Substitutions in a minibinder against ribosomal protein bL12

The site on the bL12 family ribosomal protein of Candidatus Hodgkinia cicadicola posed a mixed chemical problem. Its isoleucine and leucine side chains lay among lysines and asparagines, so a binder had to cover nonpolar surface while leaving polar groups either paired or solvated.

Target sequence: MIIGLRVTELMELIKLLELTWNTDTKVQTDQNHHVDLVNNKRYNVRLISIGKNKINVIKEIKNLLNIGLKESKDFIEVLPKMIKEQIERHEADTIKKKFELLDATIEIL

Starting binder, 88 residues: SYSPEEQAEMDAALDAAHEIMVRFQDIIEENPNLSKKEMEKLLTKHAKILAKELEKILKGLKDPAFKRELFEMVLDLMRETIAEALSQ

Modelled complex:
Amino acid sequence: MIIGLRVTELMELIKLLELTWNTDTKVQTDQNHHVDLVNNKRYNVRLISIGKNKINVIKEIKNLLNIGLKESKDFIEVLPKMIKEQIERHEADTIKKKFELLDATIEIL
Amino acid sequence: SYSPEEQAEMDAALDAAHEIMVRFQDIIEENPNLSKKEMEKLLTKHAKILAKELEKILKGLKDPAFKRELFEMVLDLMRETIAEALSQ
């Protein structure tokens, strides 16, 4: 009987049971971000600062958001700003990695 | 929206613009001991040279609005770079 449990606590119990049914080799595959058995976890990605590589950051914004060059330049003039919302962890990590290679600062929420 | 070929053309143009700005910044770093007057003269000279080089690189672009926007963006960045170099 678990009356009054929050949804998050119930989902943790279900996750624990599912791990019990699988071999421990799956534990190794989740060492970084956990392959979430709860696939509804979503993340927001915010661009905090752009560093010295302004043109390359504009290029990445243009391609990521599929917008024009002027719009991309205007986008980075007002920071911090949300780039993506409600995306999967691996996508958020990919975006963060791309922008950090350009010396930009990314926050995942 | 843009075809894959148009997107690749725009990406290549942005890469070229980035390289132009790196070369412009390198001129400042290569000449750390110039007076403000000497630095202004040097940077103005190289801005003109690099802008002409960029214009040649962008000549083949098929989207004239994108070409104009990119060229204007690079000129604005050069002006900012000069102003920052002289502000100390």
């Amino acid at each position: 009987m678990i009356i009054g449990l929050r949804v998050t606590e119930l989902m943790e119990l279900i996750k624990l049971l599912e791990l019990t049914w699988n071999t421990d080799t799956k534990v190794q595959t989740d060492q970084n971000h956990h392959v979430d058995l709860v696939n509804n976890k979503r993340y927001n990605v915010r661009l905090i600062s752009i560093g010295k590589n302004k043109i390359n950051v504009i290029k990445e914004i243009k391609n990521l958001l599929n917008i024009g060059l002027k719009e991309s330049k205007d986008f980075i003039e007002v920071l911090p700003k949300m780039i993506k919302e409600q995306i999967e962890r691996h996508e958020a990590d990919t975006i963060k990695k791309k922008f950090e290679l350009l010396d930009a600062t990314i926050e995942i929420l | 929206s843009y075809s894959p070929e148009e997107q690749a053309e725009m990406d290549a143009a942005l890469d070229a613009a980035h390289e132009i700005m790196v070369r412009f910044q390198d001129i400042i770093e290569e000449n750390p001991n110039l007076s403000k007057k000497e630095m202004e003269k040097l940077l103005t000279k190289h801005a003109k040279i690099l802008a002409k080089e960029l214009e040649k690189i962008l000549k083949g672009l098929k989207d004239p609005a994108f070409k104009r926007e990119l060229f204007e963006m690079v000129l604005d960045l050069m002006r900012e770079t000069i102003a920052e170099a002289l502000s100390q």

All structures and outcomes here were predicted by computation, and none was measured. Each candidate was made from the current lead, the best design so far, and compared with it.

1. His18 to Leu replaced a residue in binder helix 1 that lay against target Ile55 and Asn56 and hydrogen-bonded to the latter. Leu18 on the binder: predicted binding sharply down versus the starting design. No reliable bound arrangement emerged, possibly because leucine could not offer Asn56 a polar partner.

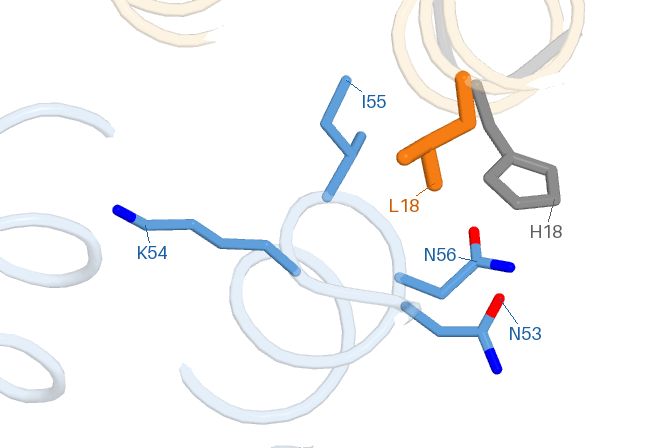
His18 (gray) to Leu (orange), overlaid on the earlier pose, with target Asn53, Lys54, Ile55 and Asn56 in blue. The close-ups each come from a single predicted structure, whose polar contacts are dashed; some don't hold up in repeat predictions, and the text doesn't count them.

2. Met73 to Ser, in binder helix 3, shortened a side chain nestled among target Ile55, Ile58, Leu69 and Lys73. The call for this substitution: predicted binding was far down. The binder could not be placed with confidence. Serine was probably too small and polar to cover that patch.

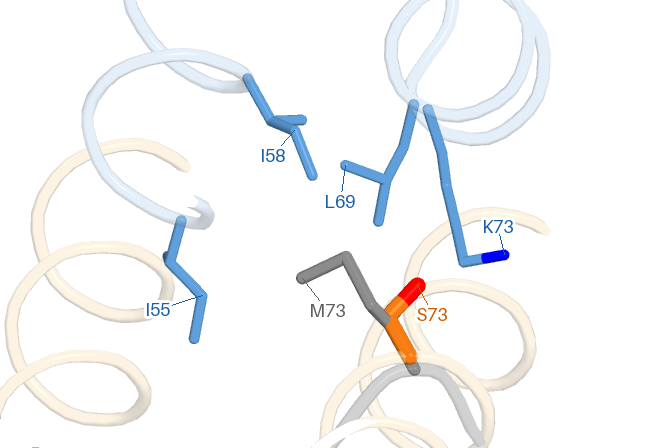
Met73 to Ser, overlaid on the earlier pose, with target Ile55, Ile58, Leu69 and Lys73.

3. Leu14 to Glu changed a helix 1 residue resting on target Lys59. With this substitution, modelled binding went down steeply. The docking became uncertain. Although glutamate can pair with lysine, this position likely needed nonpolar contact with the lysine's hydrocarbon stem.

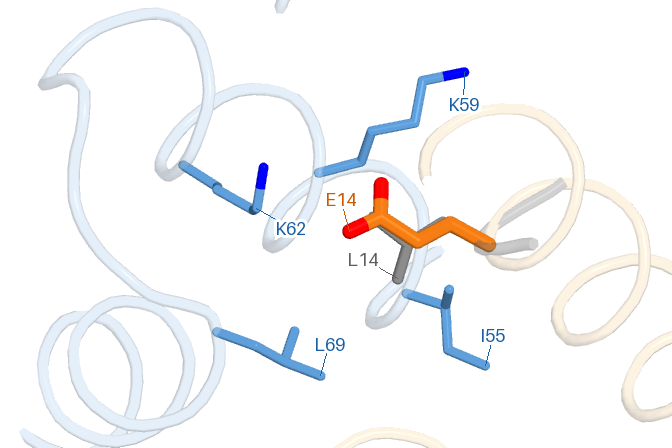
Leu14 to Glu, overlaid on the earlier pose, with target Ile55, Lys59, Lys62 and Leu69.

4. Ala17 to Phe enlarged a helix 1 residue that grazed target Ile55. As a result, much predicted affinity was lost. No dependable complex was obtained, suggesting that there was too little room for a ring.

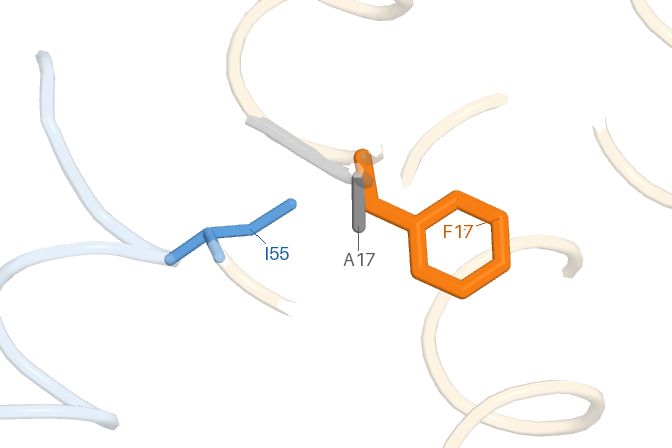
Ala17 to Phe, overlaid on the earlier pose, with target Ile55.

5. Glu69 to Val altered a residue in binder helix 3 that only brushed target Leu69 and Lys70. Val69 on the binder: predicted binding up versus the current lead. Valine settled against both residues, while binder Gln7 gained a hydrogen bond to target Lys62 and binder Leu14 reached target Leu69. Closer packing may have helped in this particular design, which became the current lead.

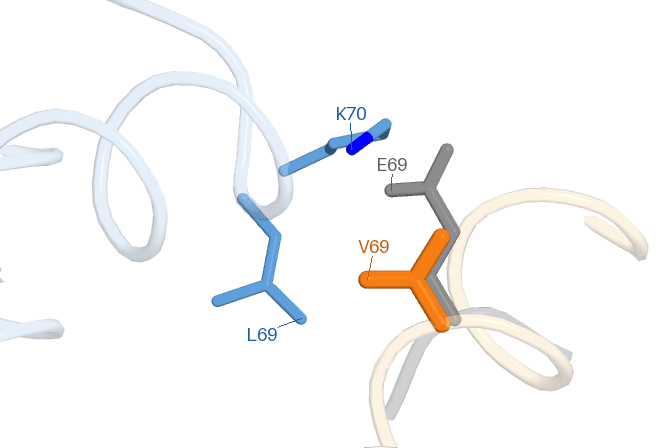
Glu69 to Val, with target Leu69 and Lys70.

6. Asp15 to Gln neutralized a helix 1 residue that formed a salt bridge with target Lys59. The call here: computed binding was far down. Glutamine merely skimmed target Asn56, binder Gln7 and Met10 lost contacts with target Lys62, and binder Asp11 lost its hydrogen bond to target Asn63. Binder Glu80 also approached the like-charged target Glu77. The salt bridge had probably anchored this stretch of helix.

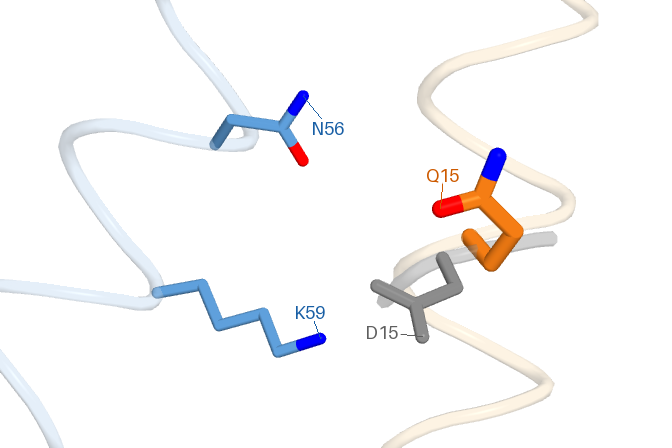
Asp15 to Gln, with target Asn56 and Lys59.

7. Met10 to Phe and His18 to Gln came together in helix 1, where methionine had touched target Lys62 and histidine target Ile55 and Asn56. With both made, predicted binding went down. Phe10 found no lasting contact, whereas Gln18 met target Asn53 and hydrogen-bonded to the backbone of Ile55 and Asn56. Binder Gln7 and Asp11 lost hydrogen bonds to target Lys62 and Asn63, respectively. Those losses may have outweighed the gains, but neither substitution was isolated.

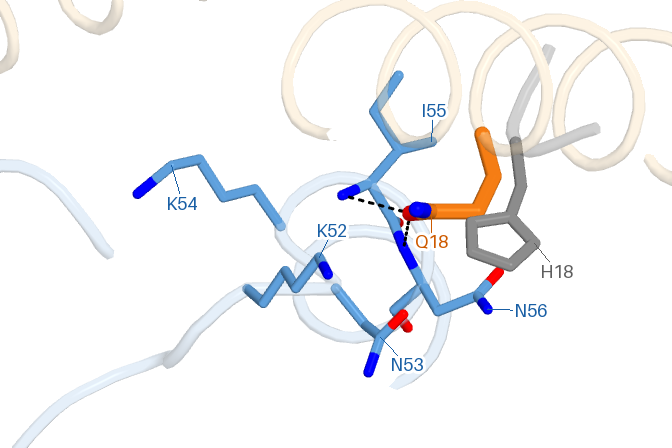
His18 to Gln, with target Lys52 through Asn56.

8. Gln7 to Ile and Asp11 to Trp replaced helix 1 residues that both hydrogen-bonded to target Asn63, with the glutamine also bonding to target Lys62 and the aspartate touching target Lys59. As a result of the pair, much expected affinity was lost. The binder's placement was unresolved. Lost hydrogen bonds or added bulk could have been responsible.

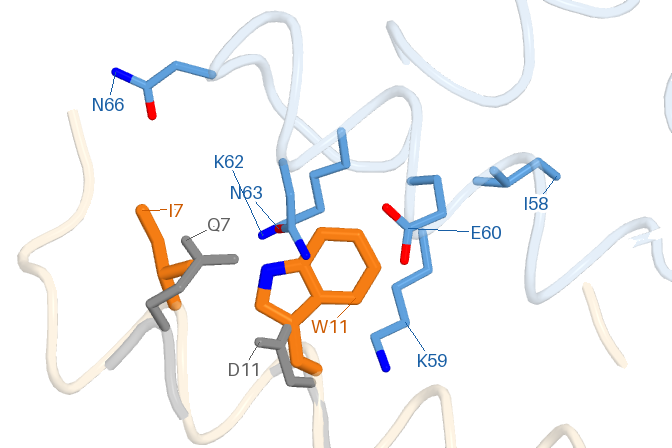
Gln7 to Ile and Asp11 to Trp, overlaid on the earlier pose, with target Lys59, Lys62 and Asn63.

9. Val74 to Ile extended a helix 3 residue just within reach of target Ile55. Ile74 on the binder: predicted binding roughly flat versus the current lead. Isoleucine made fuller contact with that residue, apparently adding little, and Val74 stayed.

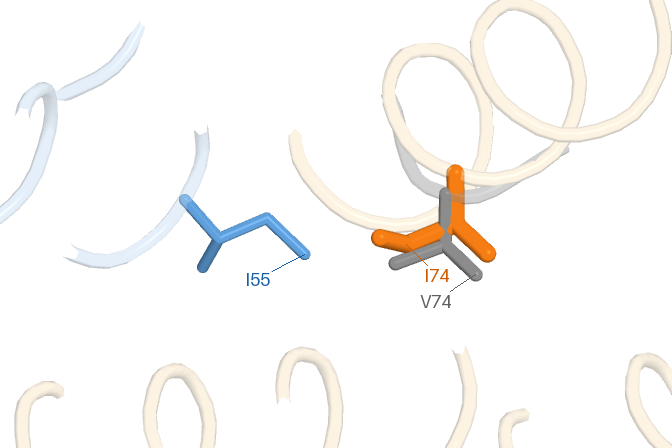
Val74 to Ile, with target Ile55.

10. Asp11 to Pro and Leu14 to Thr changed helix 1 residues that both leaned on target Lys59 and also contacted target Asn63 and Leu69, respectively. The call for this pair: modelled binding was sharply down. No trustworthy arrangement resulted. Proline may have distorted the helix, and threonine may have covered too little nonpolar surface.

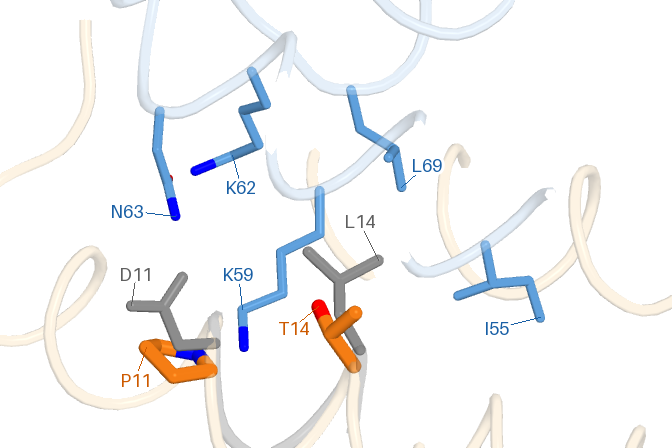
Asp11 to Pro and Leu14 to Thr, overlaid on the earlier pose, with target Lys59, Asn63 and Leu69.

11. Ala17 to Asp put a charge where the current lead's alanine sat against target Ile55. When it was made, predicted binding went far down. The complex could not be modelled confidently, plausibly because burying a carboxylate beside isoleucine is costly. Taken with the phenylalanine candidate, this suggested a tight, nonpolar space.

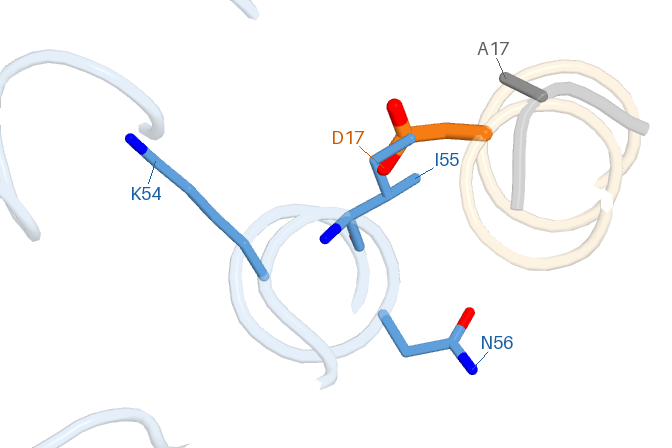
Ala17 to Asp, overlaid on the earlier pose, with target Lys54, Ile55 and Asn56.

12. Asp11 to Lys reversed a charge beside target Lys59 and Asn63, while Glu80 to Asp shortened a helix 3 residue that grazed target Lys54. As a result, a large share of computed affinity was lost. No convincing docking appeared. Repulsion between binder Lys11 and target Lys59 was a plausible cause, though the substitutions were not separated.

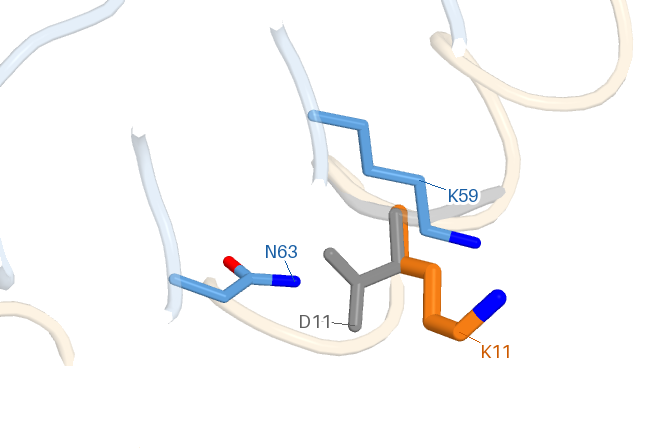
Asp11 to Lys, overlaid on the earlier pose, with target Lys59 and Asn63.

13. His18 to Asn exchanged the ring contacting target Ile55 and Asn56 for a short amide. Asn18 on the binder: predicted binding up versus the current lead. It fitted against target Asn53, Ile55 and Asn56, hydrogen-bonding to the first and to the backbone of the others. Binder Val22 and Gln25 now touched target Lys52, and binder Asp26 formed a salt bridge with it, although binder Gln7 and Met10 lost contacts. The compact amide probably matched the junction of target loop and helix. This candidate became the current lead, retaining Val69.

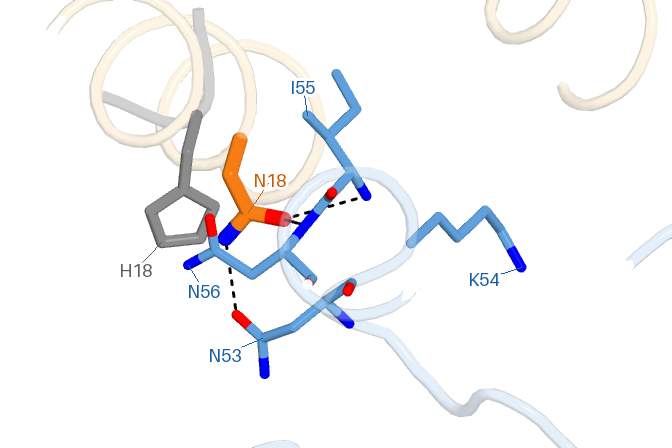
His18 to Asn, with target Asn53 through Asn56.

14. Gln25 to Met changed a helix 1 residue lying along target Lys52. The call for methionine: expected binding was about flat. It touched target Lys52 and Lys54, but the extra contact seemed to matter little, and Gln25 was kept.

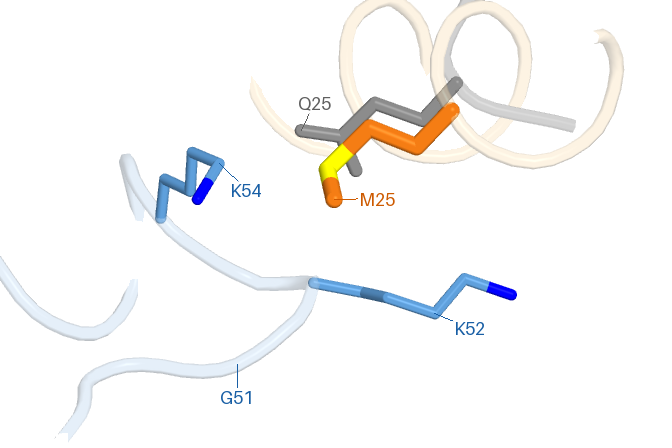
Gln25 to Met, with target Gly51, Lys52 and Lys54.

15. Lys36 to Glu altered a helix 2 residue without steady target contact, and Val69 to Glu restored the original binder residue where valine had rested on target Leu69 and Lys70. With both made, predicted binding went up. The binder shifted, yet its Glu36 made no lasting contact and its Glu69 only brushed valine's former partners. The contacts did not explain the gain, though added negative charge may have suited the lysine-rich site. Both substitutions were carried forward.

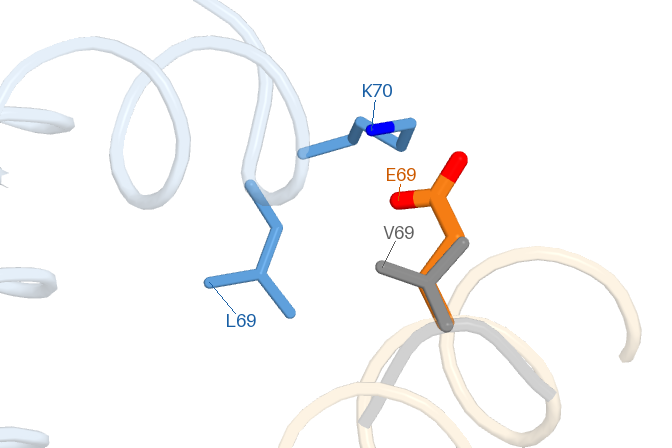
Val69 to Glu, with target Leu69 and Lys70.

16. Asp11 to Asn neutralized the binder residue contacting target Lys59 and Asn63, and Asn18 to Gln lengthened the one bonded to target Asn53, Ile55 and Asn56. As a result, much modelled affinity was lost. Asn11 scarcely reached its partners. Gln18 kept the backbone hydrogen bonds but not the bond to target Asn53, and binder Gln25 and Asp26 let go of target Lys52. Either the lost charge or the longer amide could have displaced helix 1.

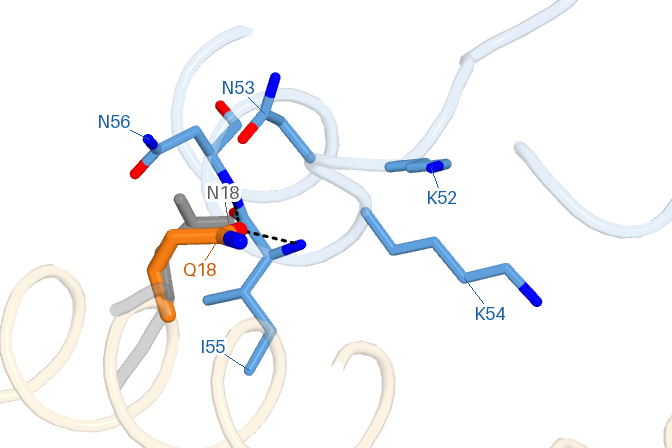
Asn18 to Gln, with target Lys52 through Asn56.

17. Glu69 to Gln removed a binder charge at the fringe of target Leu69 and Lys70. Gln69 on the binder: predicted binding essentially flat versus the current lead. The binder shifted and glutamine settled on target Leu69, suggesting that closer contact there was not enough by itself. Glu69 stayed.

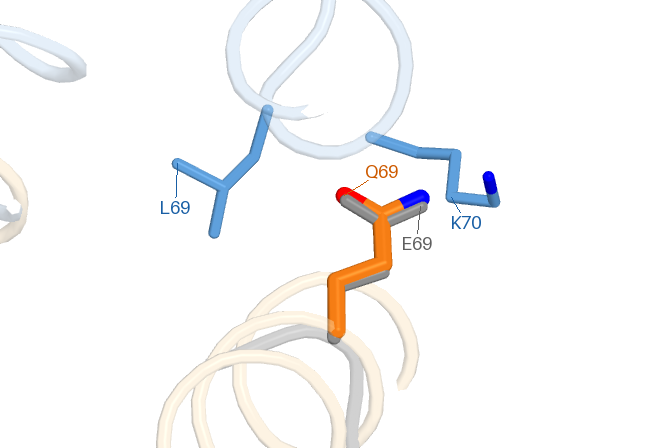
Glu69 to Gln, with target Leu69 and Lys70.

Candidate 15 was the best overall, with a confidently modelled interface and far better predicted binding than the start. Its net substitutions were His18 to Asn and Lys36 to Glu.

Final sequence: SYSPEEQAEMDAALDAANEIMVRFQDIIEENPNLSEKEMEKLLTKHAKILAKELEKILKGLKDPAFKRELFEMVLDLMRETIAEALSQ

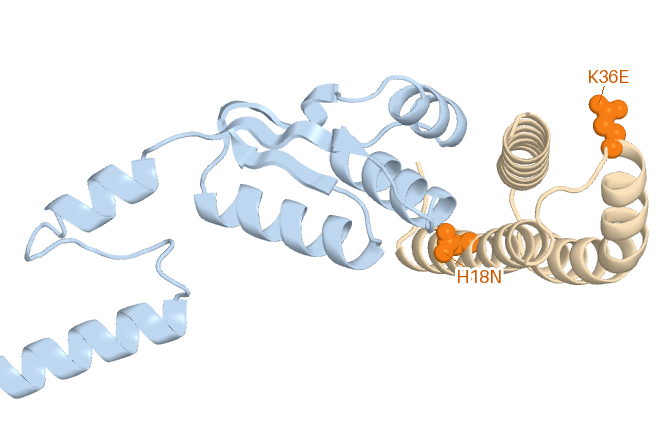
The final complex, with the target pale blue, the binder pale orange and side chains differing from the start as orange spheres.

The predictions favored a nonpolar center, with binder Leu14, Ala17, Met21, Phe66, Met73 and Leu77 covering the patch around target Ile55, Ile58 and Leu69. Binder positions 14 and 73 appeared to need sizable hydrophobic side chains, and position 17 a small, uncharged one. Around that center they favored a short amide at binder position 18 for target Asn53 and the nearby backbone, Gln25 or a methionine alongside target Lys52, and acids facing lysines. Binder Asp15 paired with target Lys59, binder Asp26 and Glu29 with target Lys52, and binder Glu80 with target Lys73, despite lying near target Glu77.

The predictions disfavored polar replacements in the center, bulk at binder position 17, leucine at 18 and loss of the acid at 15. Every candidate replacing binder Asp11, the partner of target Asn63, also fared far worse, though each carried another substitution. Extra packing at binder positions 25, 69 and 74 brought no consistent predicted gain.